The surface this binder covers has two parts: the edge of a β-strand, where backbone groups are available for pairing, and a hydrophobic patch that runs from that strand onto a neighbouring helix. It belongs to an AraC-type DNA-binding protein from Bacillaceae, and the binder is a 64-residue minibinder. Every structure and every effect on binding described here comes from computation, with nothing measured.

Target sequence: MIVLKTLIVVKEDNMVSSQESRITPELILLYEESFKIITHCIRKNKPNLVVFVTFDSAIPKDWDVRLLNSTNYIIFQNVNKYKLPQVILYLNSITSRLELPKLLKNKVISDSIRYILTNLNNSNLSIELVSSKFHLNPHRFSKKFREHSSIYFKDFLIRARMIYAKKLLLKDISITTVCFETGYEDLTHFSRMFKKKYGMTPSQYKKQKKQTRLQSKAENEF

Starting binder: MKKRVKVEKEKEDGLIRYRFELDGMKIEMVLKPNQREFFRKLLEFFGIDIVKDNPDEIEALKEE

Predicted starting complex, target first:
């Protein structure tokens, strides 16, 4: 499992509170437009990855990313500010922990996502169950979830389960066990969903990755 | 739910630059060659299949 120390820089005009915040030990959030301040933060924290986020198509001209030649970066432009949680969810998920940073603006949605990610093995996990836990009726929760995540609850759940399934398949765990640990009750259905998402069956994936891992065992992976 | 997205790839000075659009967002990533798995994880999370217009796009996904 690879854990990336990541600095997220959100371009923000007129920010009085442009302070760095540590979301997790590995994830730092900075609202800032000054490249001088950004590079100071990079030198101080020495992140493995810097993620720049803009809410429009404009990248400040003084953001000379060529000066980051030893640091990897990603630029997300035209981010709808309500989609920032999805960017943060993605970045958090690549650490293979699937944890949601505390700084997502909608606490109800961020808490609900955390609940979903820690209960993936519950085959009864549903919009009704999750919405009731957070004191919303299912229709209000569904609308609110989609507004903040830009995907439907069911699609988010399927995606999270499939990502978790891929992780488990790389271990010496039977495909039947992976199926149940990811919240499916039917191996045929699990296999169909996995193949639809990844283009091969779980068995094919496990066999392929076992062979590939043996061939490239010495290589350091991102 | 797979989305097909065209990815532009450039190699420069030992780095790999990927450019694509996703849901109205323009994404540019600059990665070292040994970090292609990060790019692959990005695609998996968003459920993206890359539209093949250039063999280098397939090579980038396989070199991990």

At the outset, the binder's fourth strand lies alongside the target's, with binder Lys26, Glu28 and Val30 making backbone hydrogen bonds to target Gln77, Ile75 and Tyr73. The binder's helix rests Phe38, Leu42 and Phe45 on the hydrophobic patch. Each trial mutates the incumbent, the best design so far, and is compared with it.

## Trial 1: Positions 2 and 29

What happens if the binder's Lys2 goes to Val and Met29 to Arg? The variant underperforms in silico, so the starting design remains the incumbent. Lys2 has no regular contact with the target, but Met29, on the pairing strand, rests against target Ile74. After the change, no reliable pose emerges. Losing that methionine's fit is a plausible cause, though the two mutations cannot be separated.

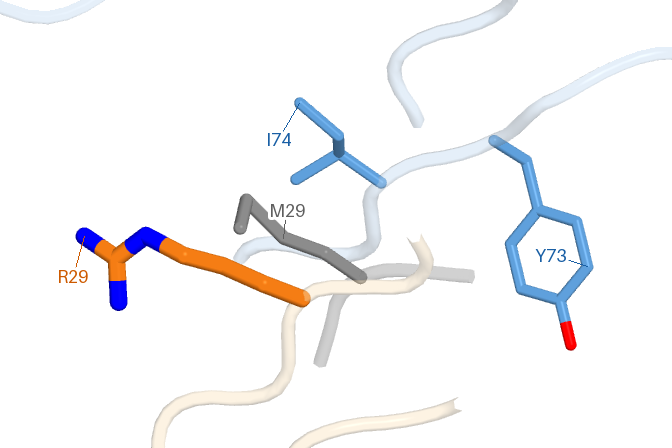
Met29 to Arg, laid onto the earlier pose near Tyr73 and Ile74, with the old side chain gray, the new one orange and target residues blue. Each close-up shows one of several predicted models, with close polar atoms joined by dashes; some don't hold up in repeat predictions, and the text doesn't count them.

## Trial 2: Positions 25 and 41

How does the binder take Met25 to Asp with Lys41 to Tyr? The pair is predicted to be harmful. Met25 covers target Val79 at one end of the pairing strand, while Lys41, in the helix, only grazes target Tyr90. A short, charged aspartate would cover a valine poorly, but the variant's placement is too uncertain to confirm this.

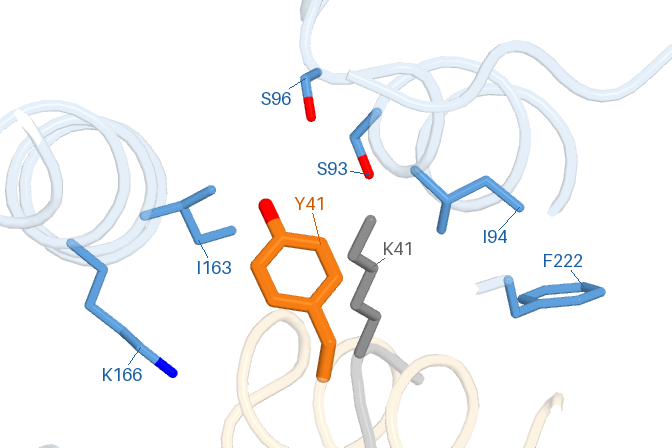
Lys41 to Tyr, laid onto the earlier pose, with target Ser93, Ile94 and Ser96 among the residues drawn.

## Trial 3: Positions 25, 29 and 42

What about Met25 to Tyr, Met29 to Leu and Leu42 to Met? This combination underperforms in silico and is dropped. The original side chains touch target Val79, Ile74 and Tyr90 respectively, and the variant has no dependable pose. All three replacements offer nonpolar surface, which suggests that shape matters as well as greasiness.

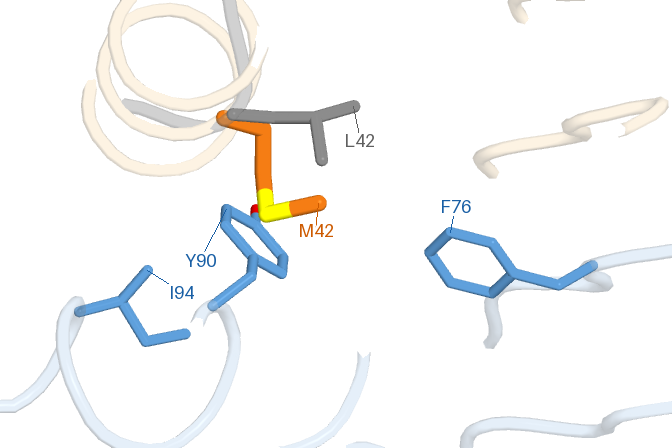
Leu42 to Met, laid onto the earlier pose beside target Phe76, Tyr90 and Ile94.

## Trial 4: Positions 25, 28 and 46

Where do Met25 to Phe, Glu28 to Asn and Phe46 to His lead? Together they are predicted to be harmful, and the binder cannot be placed with confidence. Glu28 pairs with target Ile75 through its backbone, which asparagine could also do, although it favors strands less. Phe46 has no consistent contact here. A rigid ring may fit target Val79 less well than flexible Met25, but the blame stays unassigned.

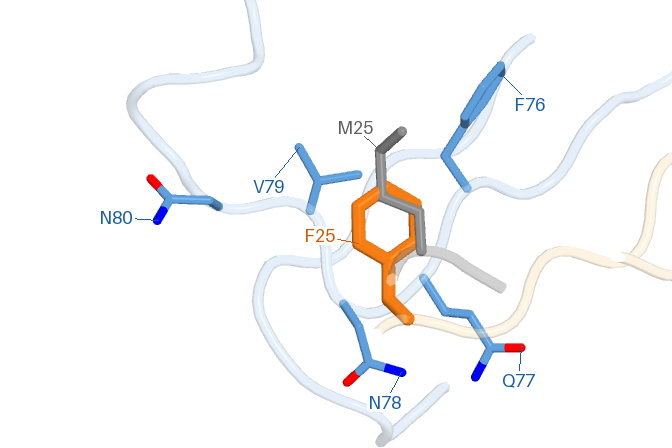
Met25 to Phe, laid onto the earlier pose along target Phe76 to Asn80.

## Trial 5: Positions 27, 30 and 35

What follows from Ile27 to Arg, Val30 to Leu and Gln35 to Phe? The variant underperforms in silico. In the incumbent, Ile27 leans on target Phe76, Val30 pairs with and packs against target Tyr73, and Gln35 hydrogen-bonds to target Asn72. No trustworthy pose survives. Removing two β-branched residues may destabilize the strand, and the phenylalanine side chain cannot reproduce glutamine's hydrogen bond.

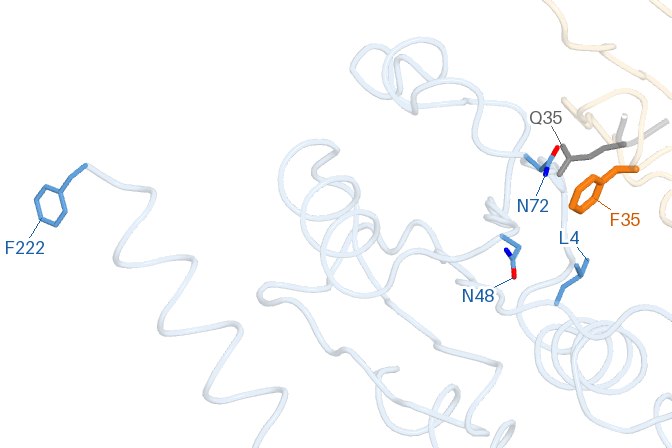
Gln35 to Phe, with target Leu4, Asn48 and Asn72.

## Trial 6: Positions 17 and 64

Does anything change with Arg17 to Glu and Glu64 to Asp? They are predicted to be harmless, with no real gain, so the incumbent stays. Arg17, on the third strand, only brushes target Tyr73, and neither new residue holds a contact. The pose moves, bringing binder Glu28 against target Ile75 and taking binder Leu42 off target Tyr90. Even a charge reversal seems tolerable at this fringe.

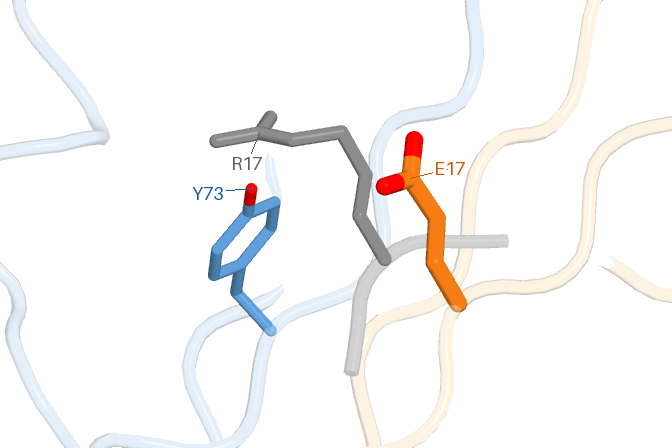
Arg17 to Glu beside target Tyr73.

## Trial 7: Positions 2 and 44

And Lys2 to Asn with Glu44 to Asp? In silico the variant runs about level with the incumbent and is not kept. Neither position engages the target steadily, before or after, which probably explains the indifference. As the binder shifts, its Leu31 meets target Asn72 and its Phe45 meets target Ile94, while Leu42 leaves target Tyr90.

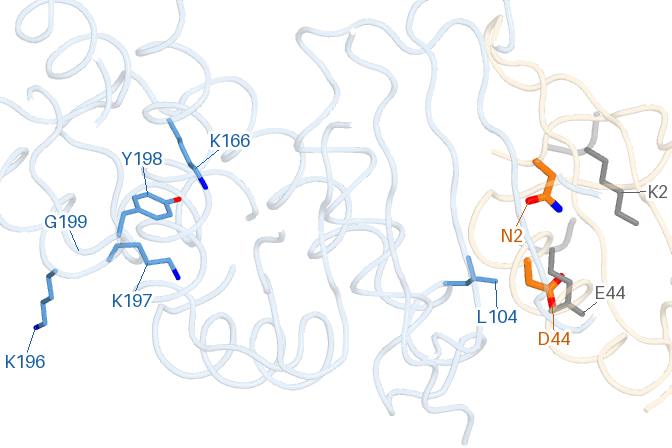
Glu44 to Asp and Lys2 to Asn, with target Leu104, Lys166 and Tyr198 among the residues drawn.

## Trial 8: Positions 25, 30 and 45

What do Met25 to Pro, Val30 to Phe and Phe45 to Thr do? The set is predicted to be harmful and yields no credible pose. It disturbs contacts with target Val79, Tyr73 and Tyr90 at once. Proline lacks an amide hydrogen and could distort the pairing strand, while threonine offers Tyr90 far less surface than phenylalanine does.

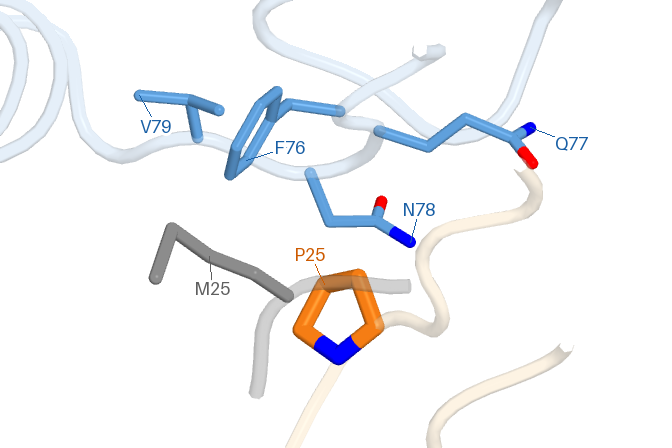
Met25 to Pro, laid onto the earlier pose along target Phe76 to Val79.

## Trial 9: Positions 35 and 42

How do Gln35 to Glu and Leu42 to Phe fare? The variant outperforms the incumbent in silico and replaces it, carrying both mutations forward. Where Leu42 reaches only target Tyr90, Phe42 touches both Tyr90 and Phe76. Glu35 gives up the hydrogen bond to target Asn72 and merely skims it and Leu4, while binder Leu31 settles against Asn72. A ring bridging two target aromatics is the likelier source of the gain, though it is not tested alone.

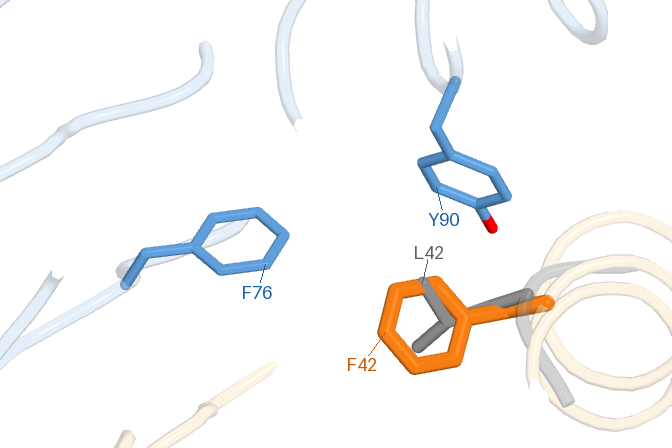
Leu42 to Phe with target Phe76 and Tyr90.

## Trial 10: Positions 15, 23 and 44

What comes of Leu15 to Arg, Asp23 to Glu and Glu44 to Asp? The trio is predicted to be strongly helpful, and all three enter the new incumbent. None of the old residues holds a steady contact. Now Arg15, on the third strand, hydrogen-bonds to the backbone of target Leu68 and Thr71 and lies against Asn69. Glu23, in a loop, forms a salt bridge with target Lys83, and Asp44 touches target Tyr198.

In the shifted pose, binder Met25, Lys41 and Phe45 also gain target Lys83, Ile94 and Ile163 respectively. Longer reach plausibly lets Arg15 and Glu23 anchor opposite ends of the site. Glu44 to Asp brought no evident benefit in trial 7, but the credit here remains shared.

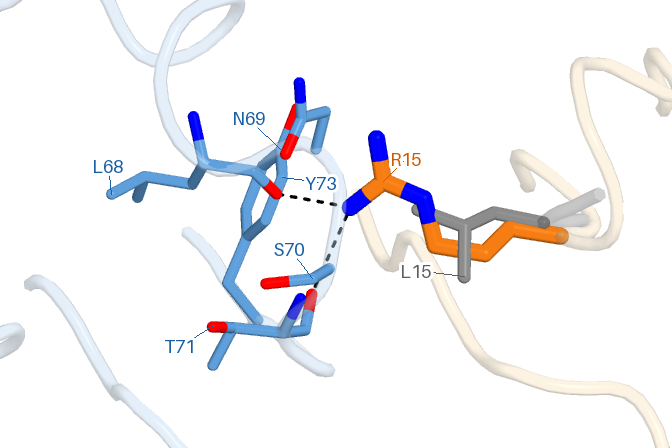
Leu15 to Arg beside target Leu68 to Thr71 and Tyr73, with the old binder laid onto the new pose.

## Trial 11: Positions 27 and 38

What is the effect of Ile27 to Val and Phe38 to Ile? The variant outperforms in silico and becomes the incumbent, with both mutations. Val27 still rests on target Phe76. Ile38, like Phe38, nestles against target Leu4, Leu49 and Ile94, and its backbone hydrogen-bonds to Tyr90. These unchanged contacts do not explain the gain. Perhaps smaller side chains let the binder seat better, since its Met25 now reaches Phe76 too.

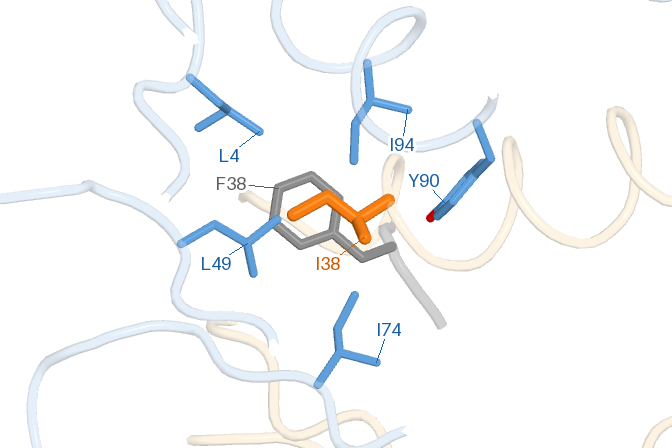
Phe38 to Ile among target Leu4, Leu49, Ile74, Tyr90 and Ile94.

## Trial 12: Positions 15 and 29

What if Arg15 goes to Tyr and Met29 to Ser? The pair is predicted to be very harmful, leaving no well-defined pose. Tyrosine cannot match arginine's array of hydrogen-bond donors toward the backbone of target Leu68 and Thr71, and serine is probably too small to cover target Ile74. Either loss could be responsible.

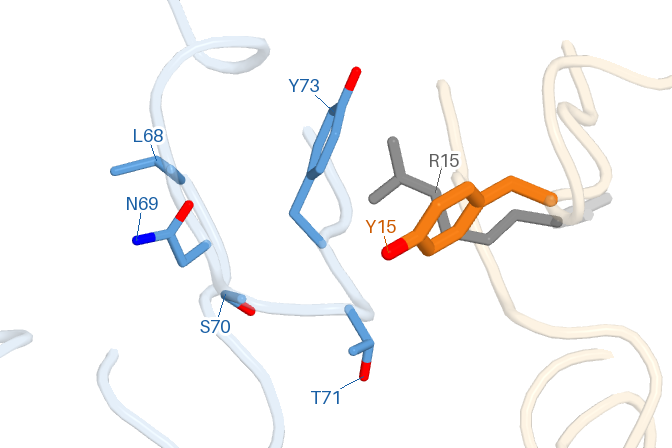
Arg15 to Tyr beside target Leu68 to Thr71 and Tyr73.

## Trial 13: Positions 42, 44 and 45

How does the helix respond to Phe42 to Lys, Asp44 to Phe and Phe45 to Arg? The variant underperforms by a wide margin in silico. Position 42 leaves target Phe76 and Tyr90 for Ile94 and Leu98. Phe45 lies against target Leu89, Tyr90 and Leu104, whereas Arg45 holds nothing steadily. Position 44 trades a faint touch on target Leu104 for Phe222. Charged side chains seem ill suited to this patch, and the displaced binder also loses packing on target Lys83.

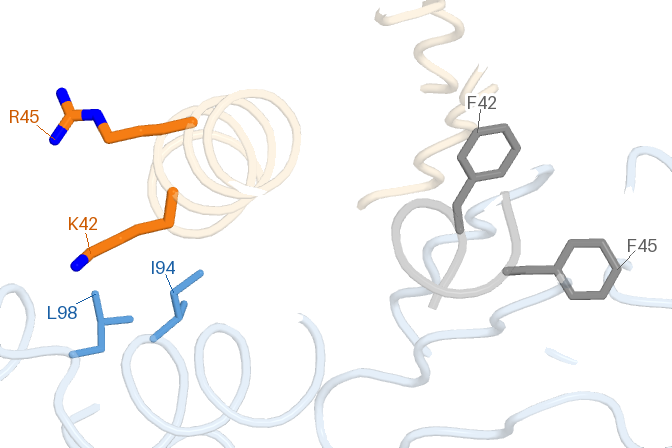
Phe45 to Arg and Phe42 to Lys near target Ile94 and Leu98, with the old binder laid onto the new pose.

## Trial 14: Positions 26 and 42

What about Lys26 to Arg with Phe42 to Gly? This is predicted to be harmful. Arg26 keeps the backbone pairing with target Gln77 and adds a hydrogen bond to the backbone of target Ser57. Gly42, however, abandons target Phe76 and Tyr90 and scarcely reaches Ile94, and the salt bridge from binder Glu23 disappears. The missing ring, along with glycine's poor helix propensity, probably outweighs the added bond.

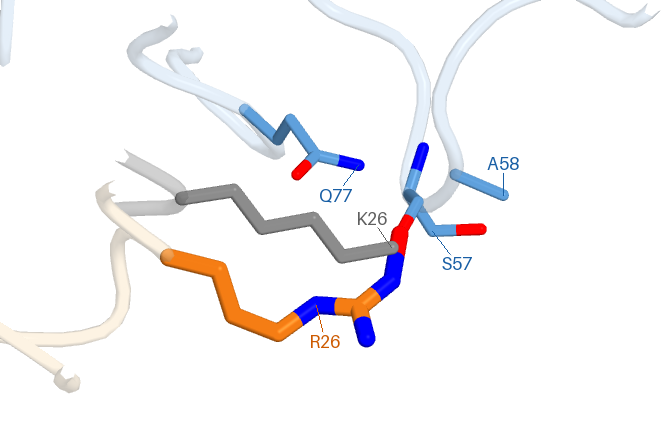
Lys26 to Arg near target Ser57, Ala58 and Gln77, with the old binder laid onto the new pose.

## Trial 15: Positions 15, 45 and 46

Where do Arg15 to His, Phe45 to Arg and Phe46 to Leu leave the design? It underperforms badly in silico. His15 bonds to the backbone of target Asn69 instead of Leu68 and Thr71. Arg45 leaves the hydrophobic contacts of Phe45 and only grazes target Ser93, Ile94, Lys166 and Lys167. Phe46 touches target Gln86 and Tyr90, but Leu46 keeps just Tyr90. With the Glu23 salt bridge also gone, several losses probably add up.

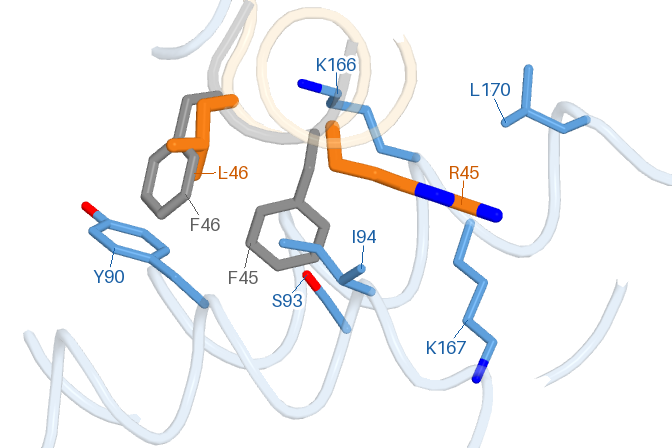
Phe45 to Arg and Phe46 to Leu near target Tyr90, Ser93 and Ile94, with the old binder laid onto the new pose.

## Trial 16: Positions 42 and 46

How do Phe42 to Glu and Phe46 to Gln play out? They are predicted to be severely harmful. Glu42 touches target Ile94 in place of Phe76 and Tyr90, and Gln46 retains Tyr90 but loses Gln86. The binder shifts and again breaks its salt bridge to target Lys83. Acid, like base, appears a poor substitute for the ring at position 42.

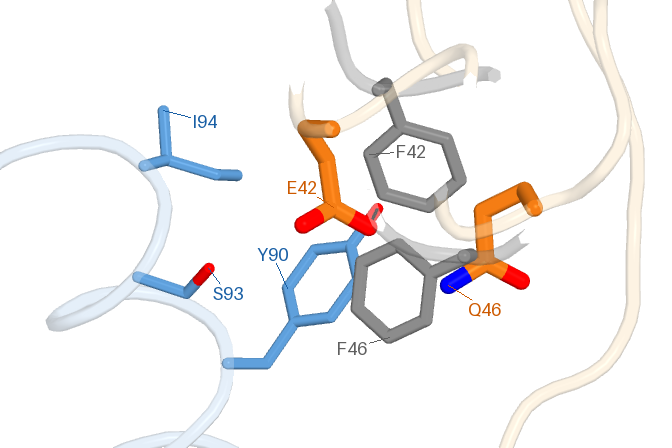
Phe42 to Glu and Phe46 to Gln near target Tyr90, Ser93 and Ile94, with the old binder laid onto the new pose.

## Trial 17: Positions 23 and 41

What results from Glu23 to Asp and Lys41 to Arg? The pair is predicted to be harmless but no better, so the incumbent stands. The shorter Asp23 still touches target Lys83, without the salt bridge. Arg41 keeps lysine's contact with target Ile94 and adds a hydrogen bond to the backbone of Ser93. These changes may cancel, or both may matter little.

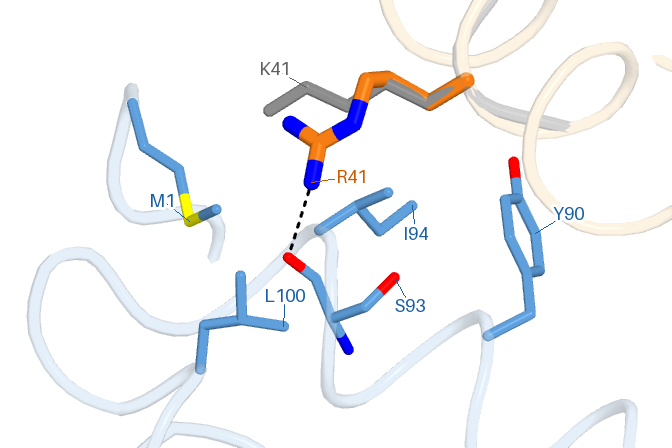
Lys41 to Arg with target Tyr90, Ser93, Ile94 and Leu100.

## The best design

The design from trial 11 is best overall, far outperforming the start in silico with a confidently modelled interface. It carries Leu15 to Arg, Asp23 to Glu, Ile27 to Val, Gln35 to Glu, Phe38 to Ile, Leu42 to Phe and Glu44 to Asp.

Final binder: MKKRVKVEKEKEDGRIRYRFELEGMKVEMVLKPNEREIFRKFLDFFGIDIVKDNPDEIEALKEE

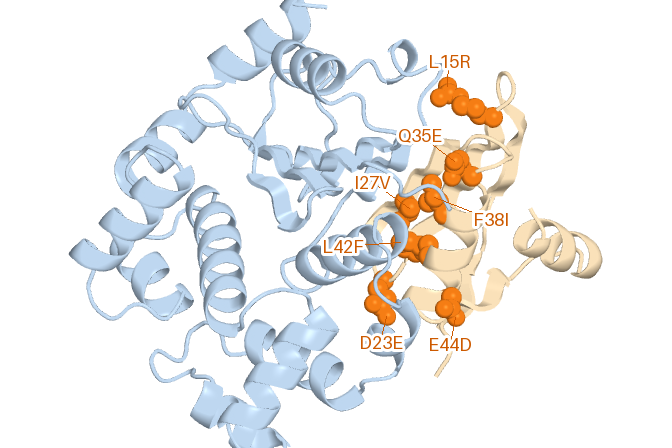
The whole final complex, with the target pale blue, the binder pale orange and the side chains that differ from the start as orange spheres.

So what does this target want? Allowing that mutations always came in groups, the predictions favor a strand paired through binder positions 26, 28 and 30 with target Gln77, Ile75 and Tyr73. Along it, they favor methionine at 25 and 29, covering target Val79 and Ile74, and valine at 27 and 30.

On the binder's helix, they favor isoleucine at 38 against target Leu4, Leu49 and Ile94, and phenylalanines at 42, 45 and 46 around target Tyr90, with Phe42 also reaching Phe76. At the rim, they favor arginine at 15 for the target's loop backbone and, less certainly, glutamate at 23 for target Lys83.

They weigh against charged, polar or tiny replacements for those phenylalanines, and against swapping either strand methionine, even for another nonpolar residue. The polar substitutions tried at binder positions 2, 17, 44 and 64 appear to be tolerated.